Interviewer: The target is a MarR-type helix-turn-helix protein from Enterococcus: MTEDIGMLIKQLYDAKEKRANEQLKSFDLTFSQFRILIYLHEQLEPTSMKAVEREFSLTQQTVAGLVKRLESKGFLYTKESPTDKRAKEIRLTEKGEASYQEAAGAYYQAQTSLTKGLSAAEEMELQRMLKILLNNMSSVVE

The starting design is a 66-residue minibinder: MEFTPEEALDFLRKAVEEAKESGHLKGSDLFYLMKDLLEMVDDGDDIDEDEIIDAARQYARRLASQ

Predicted complex (target, then binder):
Amino acid sequence: MTEDIGMLIKQLYDAKEKRANEQLKSFDLTFSQFRILIYLHEQLEPTSMKAVEREFSLTQQTVAGLVKRLESKGFLYTKESPTDKRAKEIRLTEKGEASYQEAAGAYYQAQTSLTKGLSAAEEMELQRMLKILLNNMSSVVE
Amino acid sequence: MEFTPEEALDFLRKAVEEAKESGHLKGSDLFYLMKDLLEMVDDGDDIDEDEIIDAARQYARRLASQ
Repeated sequence: MTEDIGMLIKQLYDAKEKRANEQLKSFDLTFSQFRILIYLHEQLEPTSMKAVEREFSLTQQTVAGLVKRLESKGFLYTKESPTDKRAKEIRLTEKGEASYQEAAGAYYQAQTSLTKGLSAAEEMELQRMLKILLNNMSSVVE
Repeated sequence: MEFTPEEALDFLRKAVEEAKESGHLKGSDLFYLMKDLLEMVDDGDDIDEDEIIDAARQYARRLASQ
């Protein structure tokens, strides 16, 4: 019984994604909602709707829907910009920041369990081999 | 491209399945949005039909530009 490396990679990706989604669900977050919270958490300044549209390459209507759902869950709020009353700023609430912190911890912990049972040397060798595979599949000319 | 809400939903399901099967999946934020919308629908959440249609249109445009 021979296992294809490509099939193993697909199975591993699917398992990793399923596990991540299960963790985020326990925090009342979808993956795209979580990515918005990550982005807002990383910004030093208040974030605009346009900034989110640009960062995520999504339409205004799509971003409005995402923001509305996060706002209805109490994770963020919008308010008029003090410098332009027609622009809206997006800010995390205390609940949003706390939910981000808990979800990020669980999400990244679940991701690091991938290499449980490997030594540090084995992990480094695996990383090296995976980078070779990535380079082979990304290159037009070898 | 014009979609009824049902057509858009069917298109998104097919698009997500094909991306998973091909291994061509990019970490595009549109893909994650499509997956999230489908999951919310499957969970019985009340999703604005215009959001589903917009996502389908946006993905169809990206396919046409490839």

How does it sit?

Designer: Mainly on its second and third helices. In helix 2, Asp29 pairs with the target's Arg35, Asp36 hydrogen-bonds to its Thr30 and Ser32, and Tyr32 rests on its Phe31. In helix 3, Glu51 pairs with the target's Arg69, and Asp54 hydrogen-bonds to its Thr59 and Thr62. All structures and binding effects here are computed estimates, not measurements.

Interviewer: Would Met40→His with Asp54→Arg be expected to raise or lower binding?

Designer: Lower it, most likely. Met40 lies against the target's Thr30 and Arg69, and long, positive arginine may fit poorly among Asp54's threonine partners. The variant has no reliable pose, so neither change can be singled out.

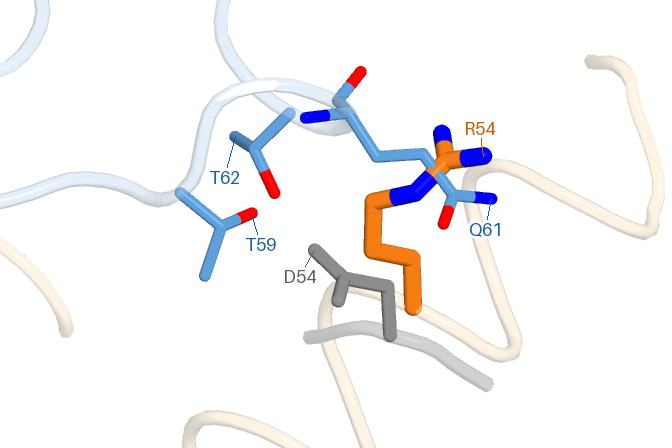
Asp54→Arg overlaid on the earlier pose near target Thr59, Gln61 and Thr62, with the old side chain gray, the new one orange and target residues blue. In every panel, a dashed line is a polar contact in that particular model; the text follows the consensus of the predictions, so the two can differ.

Interviewer: Is the binder improved by Leu33→Ala with Ile52→Val?

Designer: It appears so in the prediction, and this becomes the template. Leu33 presses against the target's Thr62 and Leu66, which alanine only grazes. Less bulk may let the helix settle, though position 52, with no lasting target contact, could also contribute.

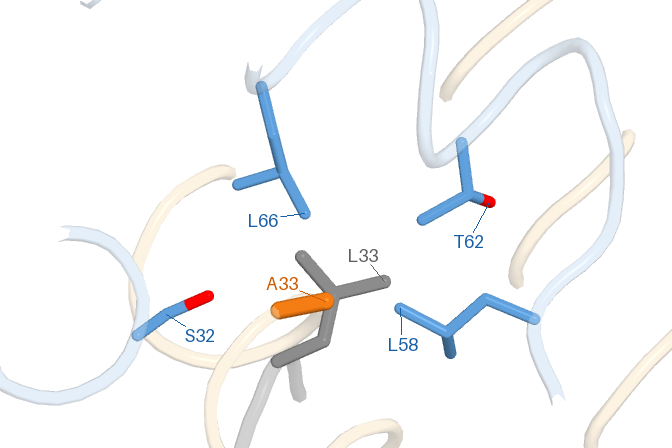
Leu33→Ala beside target Ser32, Leu58, Thr62 and Leu66.

Interviewer: How do Lys26→Ala, Asp54→Ala and Ala60→Arg affect the bound state?

Designer: It is predicted to be greatly destabilised, with no dependable pose. Of these positions, only 54 holds the target steadily. Alanine cannot make its hydrogen bonds, but that is only one possible cause.

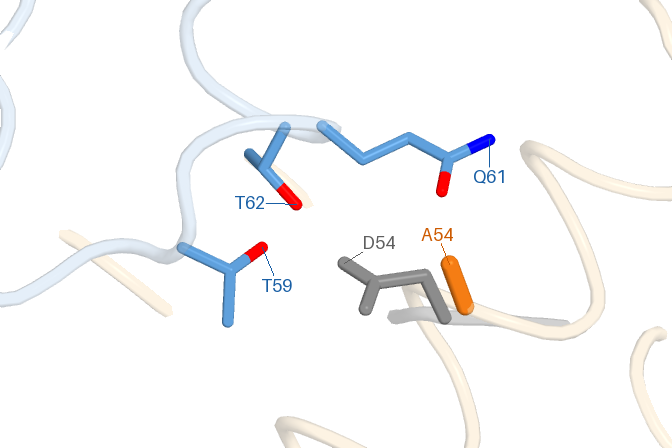
Asp54→Ala overlaid on the earlier pose near target Thr59, Gln61 and Thr62.

Interviewer: Any binding penalty from Asp50→Lys with Gln58→Glu?

Designer: Yes, a large predicted one. In the template, Asp50 has a backbone hydrogen bond with the target's Gln61, and Gln58 bonds to its Thr59 and Thr62. Glutamate lacks glutamine's hydrogen-bond donor and lysine reverses a charge, but the pose is too uncertain to tell which matters.

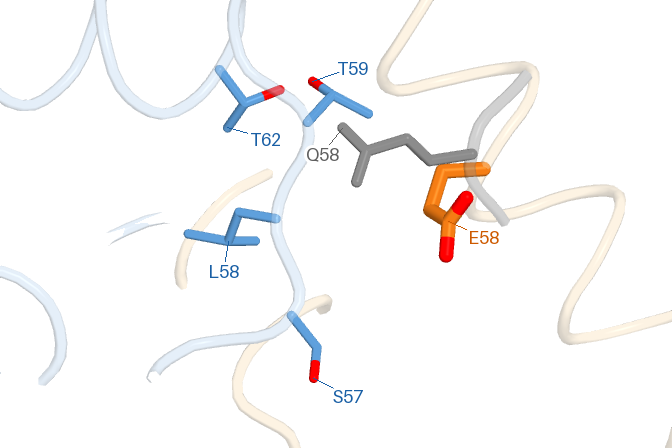
Gln58→Glu beside target Ser57, Leu58, Thr59 and Thr62.

Interviewer: Should Lys26→Ala alone raise or lower binding?

Designer: Raise it, most likely, so it joins the template. This loop lysine has no stable partner, while alanine brushes the target's Tyr13. Shedding a long, flexible side chain may let the loop nestle against that ring. It also suggests the earlier triple variant suffers from its other changes.

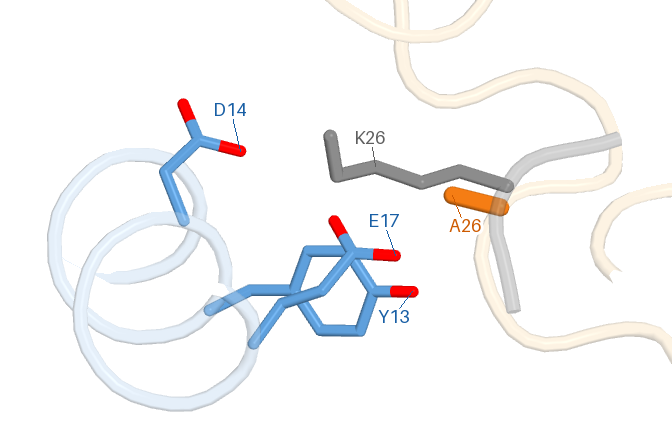
Lys26→Ala beside target Tyr13, Asp14 and Glu17.

Interviewer: Do Gly27→Pro, Asp36→Leu and Leu37→Phe improve the binder?

Designer: It appears not; predicted binding worsens sharply, and no convincing pose emerges. Proline constrains the loop where Gly27 makes a backbone hydrogen bond with the target's Tyr13. Leucine cannot keep Asp36's bond to the target's Thr30, and phenylalanine adds bulk near its Arg69. Any of these could be responsible.

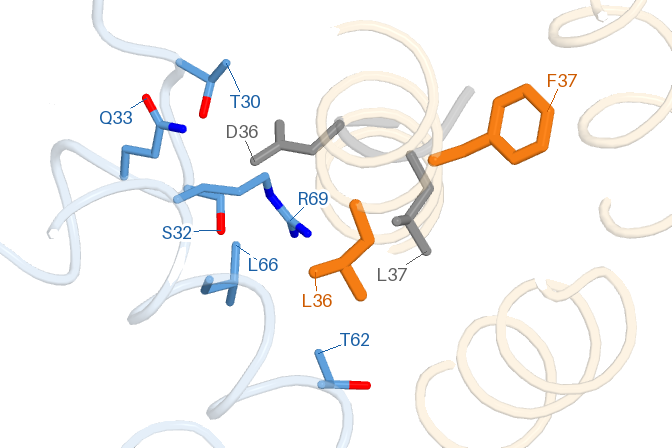
Asp36→Leu and Leu37→Phe overlaid on the earlier pose near target Thr30, Ser32, Gln33 and Arg69.

Interviewer: What does Glu51→Phe do to the bound state?

Designer: It is strongly destabilised in the model. The ring lies against the target's Gln61, Thr62 and Gly65, but the salt bridge to its Arg69 is gone. The binder's Asp43 takes up that arginine, apparently without making good the loss.

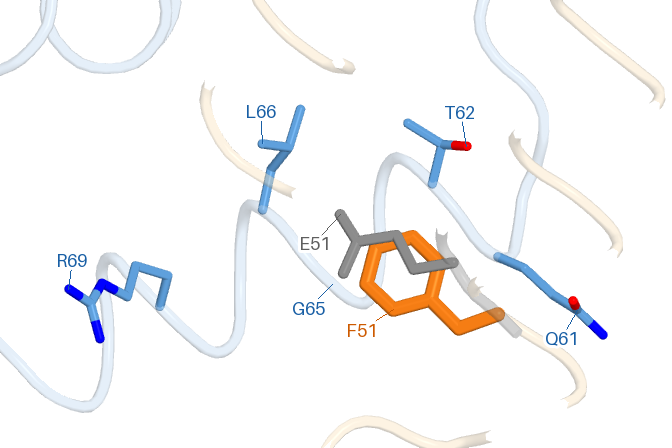
Glu51→Phe beside target Gln61, Thr62, Gly65 and Arg69.

Interviewer: Is there a penalty for Ser22→Thr, Met40→Ala and Ala55→Leu?

Designer: None; it's a predicted bonus, and all are carried forward. Ala40 withdraws to the edge of the target's Arg69, while Thr22 and Leu55 just reach its Lys10 and Thr62. The binder's Asp36 gains a hydrogen bond to target Gln33, and Ala33 meets target Leu58. Helix 2 may seat better, though the credit cannot be divided.

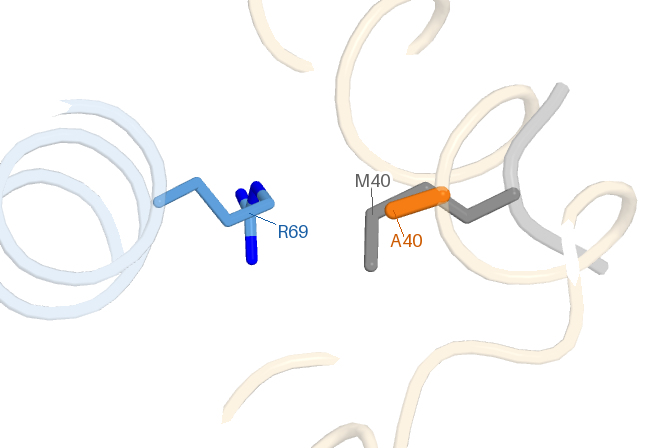
Met40→Ala beside target Arg69.

Interviewer: Would Asp29→Ala, Asp54→Ala and Leu55→Thr raise or lower binding?

Designer: Neither; predicted binding is about the same, and the template stays. The alanines give up the salt bridge to the target's Arg35 and the hydrogen bonds to its Thr59 and Thr62. However, Thr55 now bonds to target Thr62, and Gly27's backbone to target Arg35. These may compensate; in this setting, neither aspartate seems indispensable.

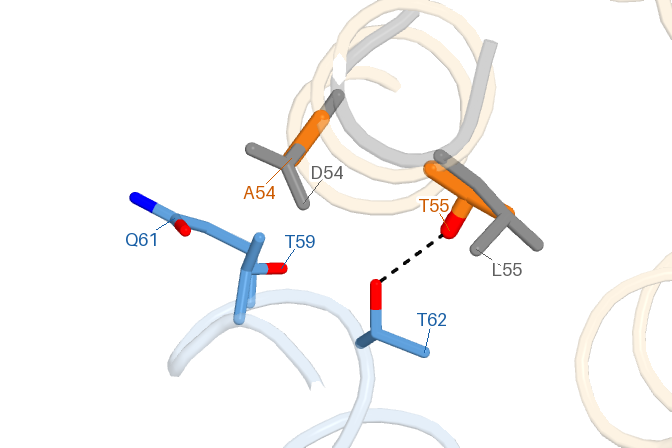
Asp54→Ala and Leu55→Thr beside target Thr59, Gln61 and Thr62.

Interviewer: Is Glu51→Leu an improvement?

Designer: It appears not; modelled binding falls steeply. Leucine leans on the target's Thr62 and leaves its Arg69 to the binder's Asp45. Since phenylalanine also fares badly here, the likely need is for glutamate's charge, which hydrophobic contact does not replace.

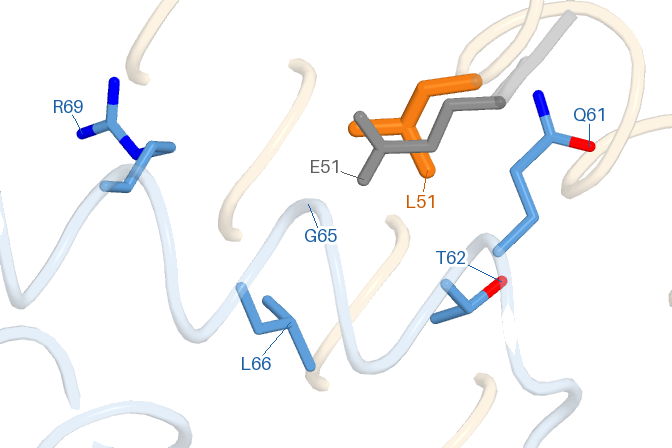
Glu51→Leu beside target Gln61, Thr62, Gly65 and Arg69.

Interviewer: How would you characterise the impact of Lys35→Glu, Asp45→Glu and Gln58→Phe?

Designer: The bound state is predicted to be stabilised, making this the template. Position 35 loses its salt bridge to the target's Glu17, which gains a hydrogen bond from the binder's Tyr32. Glu45 skims target Arg69. Phe58 gives up glutamine's hydrogen bonds but still covers target Thr59, perhaps usefully given its broad ring. No single change can claim the gain.

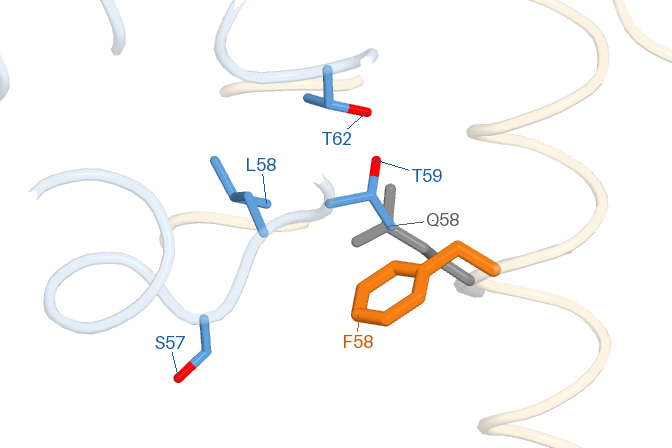
Gln58→Phe beside target Ser57, Leu58, Thr59 and Thr62.

Interviewer: Any penalty from Asp29→Val, Leu30→Val and Asp54→Tyr?

Designer: Yes, a heavy predicted one, with no trustworthy pose. Valine cannot pair with the target's Arg35, and Leu30 only grazes its Leu58 anyway. Since alanines at 29 and 54 can be tolerated, tyrosine's bulk or valine's poor fit in helices may matter more than the lost charges.

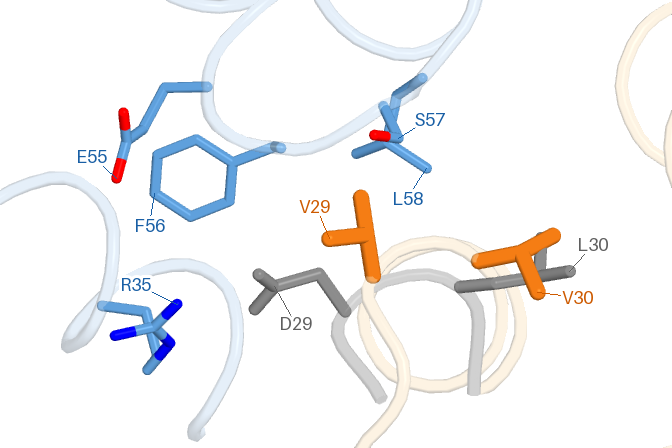
Asp29→Val and Leu30→Val overlaid on the earlier pose near target Arg35, Phe56 and Leu58.

Interviewer: Would you expect Gly27→Met with Phe58→Thr to raise or lower binding?

Designer: Lower it, most likely. Met27 loses the backbone hydrogen bond with the target's Tyr13, perhaps because the loop needs glycine's flexibility. Thr58 hardly reaches target Thr59, which phenylalanine covers. Either loss could explain it.

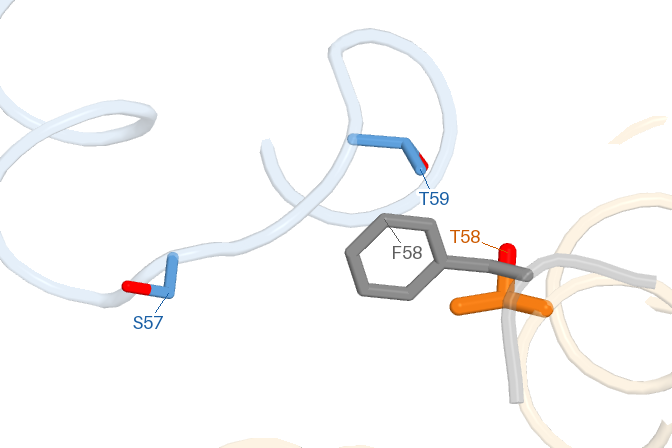
Phe58→Thr beside target Ser57 and Thr59.

Interviewer: Is the binder better with Ala26→Ser and Tyr32→His?

Designer: It appears not; predicted binding worsens. Both new residues hydrogen-bond to the target's Glu17, and histidine stays against its Phe31 and Ser32. But both positions lose hold of target Tyr13, which Ala26 rests on and Tyr32 bonds to. That ring may be the more valuable partner.

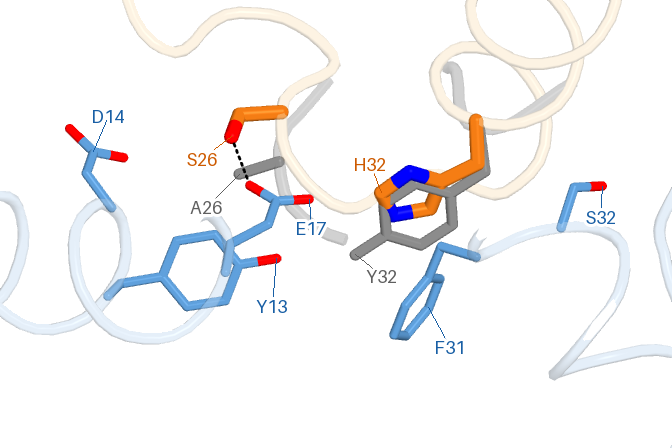
Tyr32→His and Ala26→Ser beside target Tyr13, Glu17, Phe31 and Ser32.

Interviewer: What happens to the bound state with Lys20→Ala, Asp29→Ala and Ala40→Leu?

Designer: It is predicted to be severely destabilised, and its pose is unresolved. In the template, Lys20 has a backbone hydrogen bond with the target's Lys10. Leucine restores bulk near target Arg69, and Ala29 cannot pair with target Arg35, this time without Thr55 elsewhere in the interface. The cause remains open.

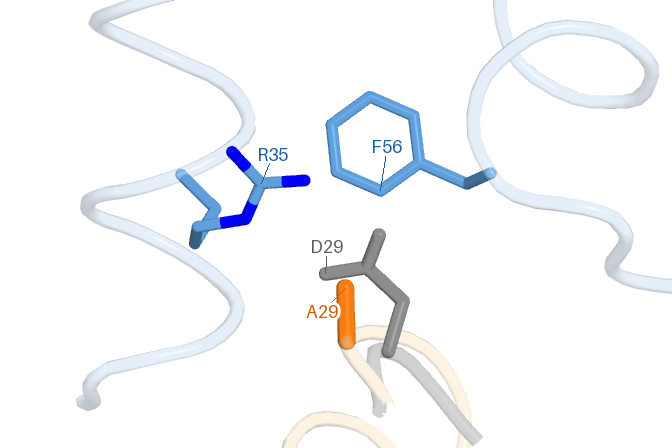
Asp29→Ala overlaid on the earlier pose near target Arg35 and Phe56.

Interviewer: Does Glu21→Ser with Ala33→Asp carry a penalty?

Designer: Yes, a large predicted one. Ser21 loses a faint contact with the target's Lys10. Asp33 leaves target Leu58 to hydrogen-bond with target Thr30 and Ser32, and the binder shifts. Its loop lets go of target Tyr13, and its Asp29 lands near the like-charged target Glu17. Charge at this snug position plausibly drives the move.

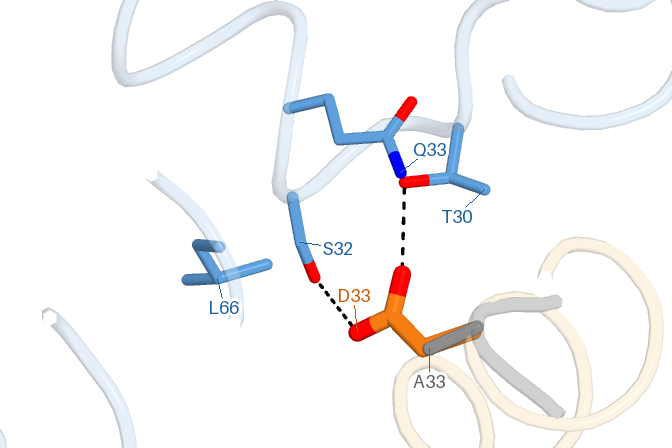
Ala33→Asp near target Thr30, Ser32, Gln33 and Leu66, with the old binder overlaid on the new pose.

Interviewer: Should Leu37→Ser, Ile47→Leu and Asp54→Pro raise or lower binding?

Designer: Lower it greatly, by prediction. Positions 37 and 47 have only glancing contact with the target's Arg69 to begin with. Pro54 stays against target Gln61 but loses the hydrogen bond to target Thr59. Proline may also distort helix 3, and serine may loosen the binder's core.

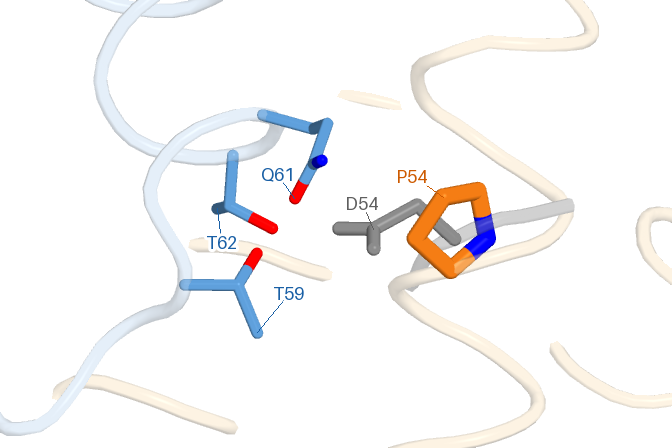
Asp54→Pro beside target Thr59, Gln61 and Thr62.

Interviewer: Which design comes out best overall?

Designer: The template with Ser22→Thr, Lys26→Ala, Leu33→Ala, Lys35→Glu, Met40→Ala, Asp45→Glu, Ile52→Val, Ala55→Leu and Gln58→Phe. It is predicted to bind far better than the start, with a confidently modelled interface: MEFTPEEALDFLRKAVEEAKETGHLAGSDLFYAMEDLLEAVDDGEDIDEDEVIDLARFYARRLASQ

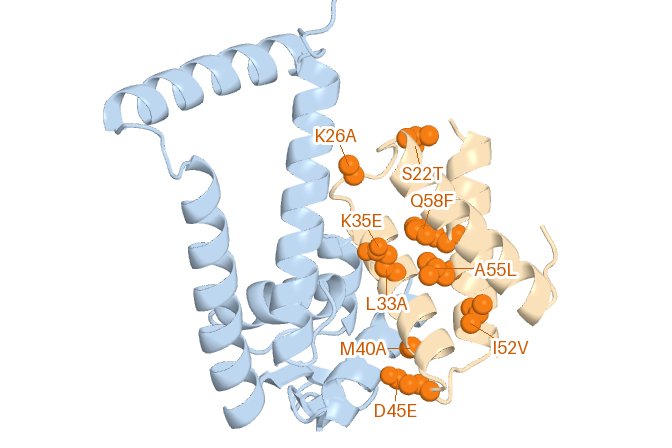
The whole final complex, with the target pale blue, the binder pale orange and side chains that differ from the start as orange spheres.

Interviewer: What does this target want from a binder?

Designer: The predictions most clearly favor glutamate at binder position 51, facing the target's Arg69, and alanine over lysine at 26, against its Tyr13. Evidence from combined changes supports Gly27 in the loop, Tyr32 reaching target Tyr13, Glu17 and Phe31, and small, uncharged residues at 33 and 40. It also favors Asp36 bonding to target Thr30, Gln33 and Arg69, and Phe58 over target Thr59. Aspartates at 29 and 54 suit the target's Arg35 and Thr59, though other contacts can apparently stand in.

The predictions argue against hydrophobic residues at 51 and, less firmly, against charge at 33, bulk or proline at 54, and replacing Gly27.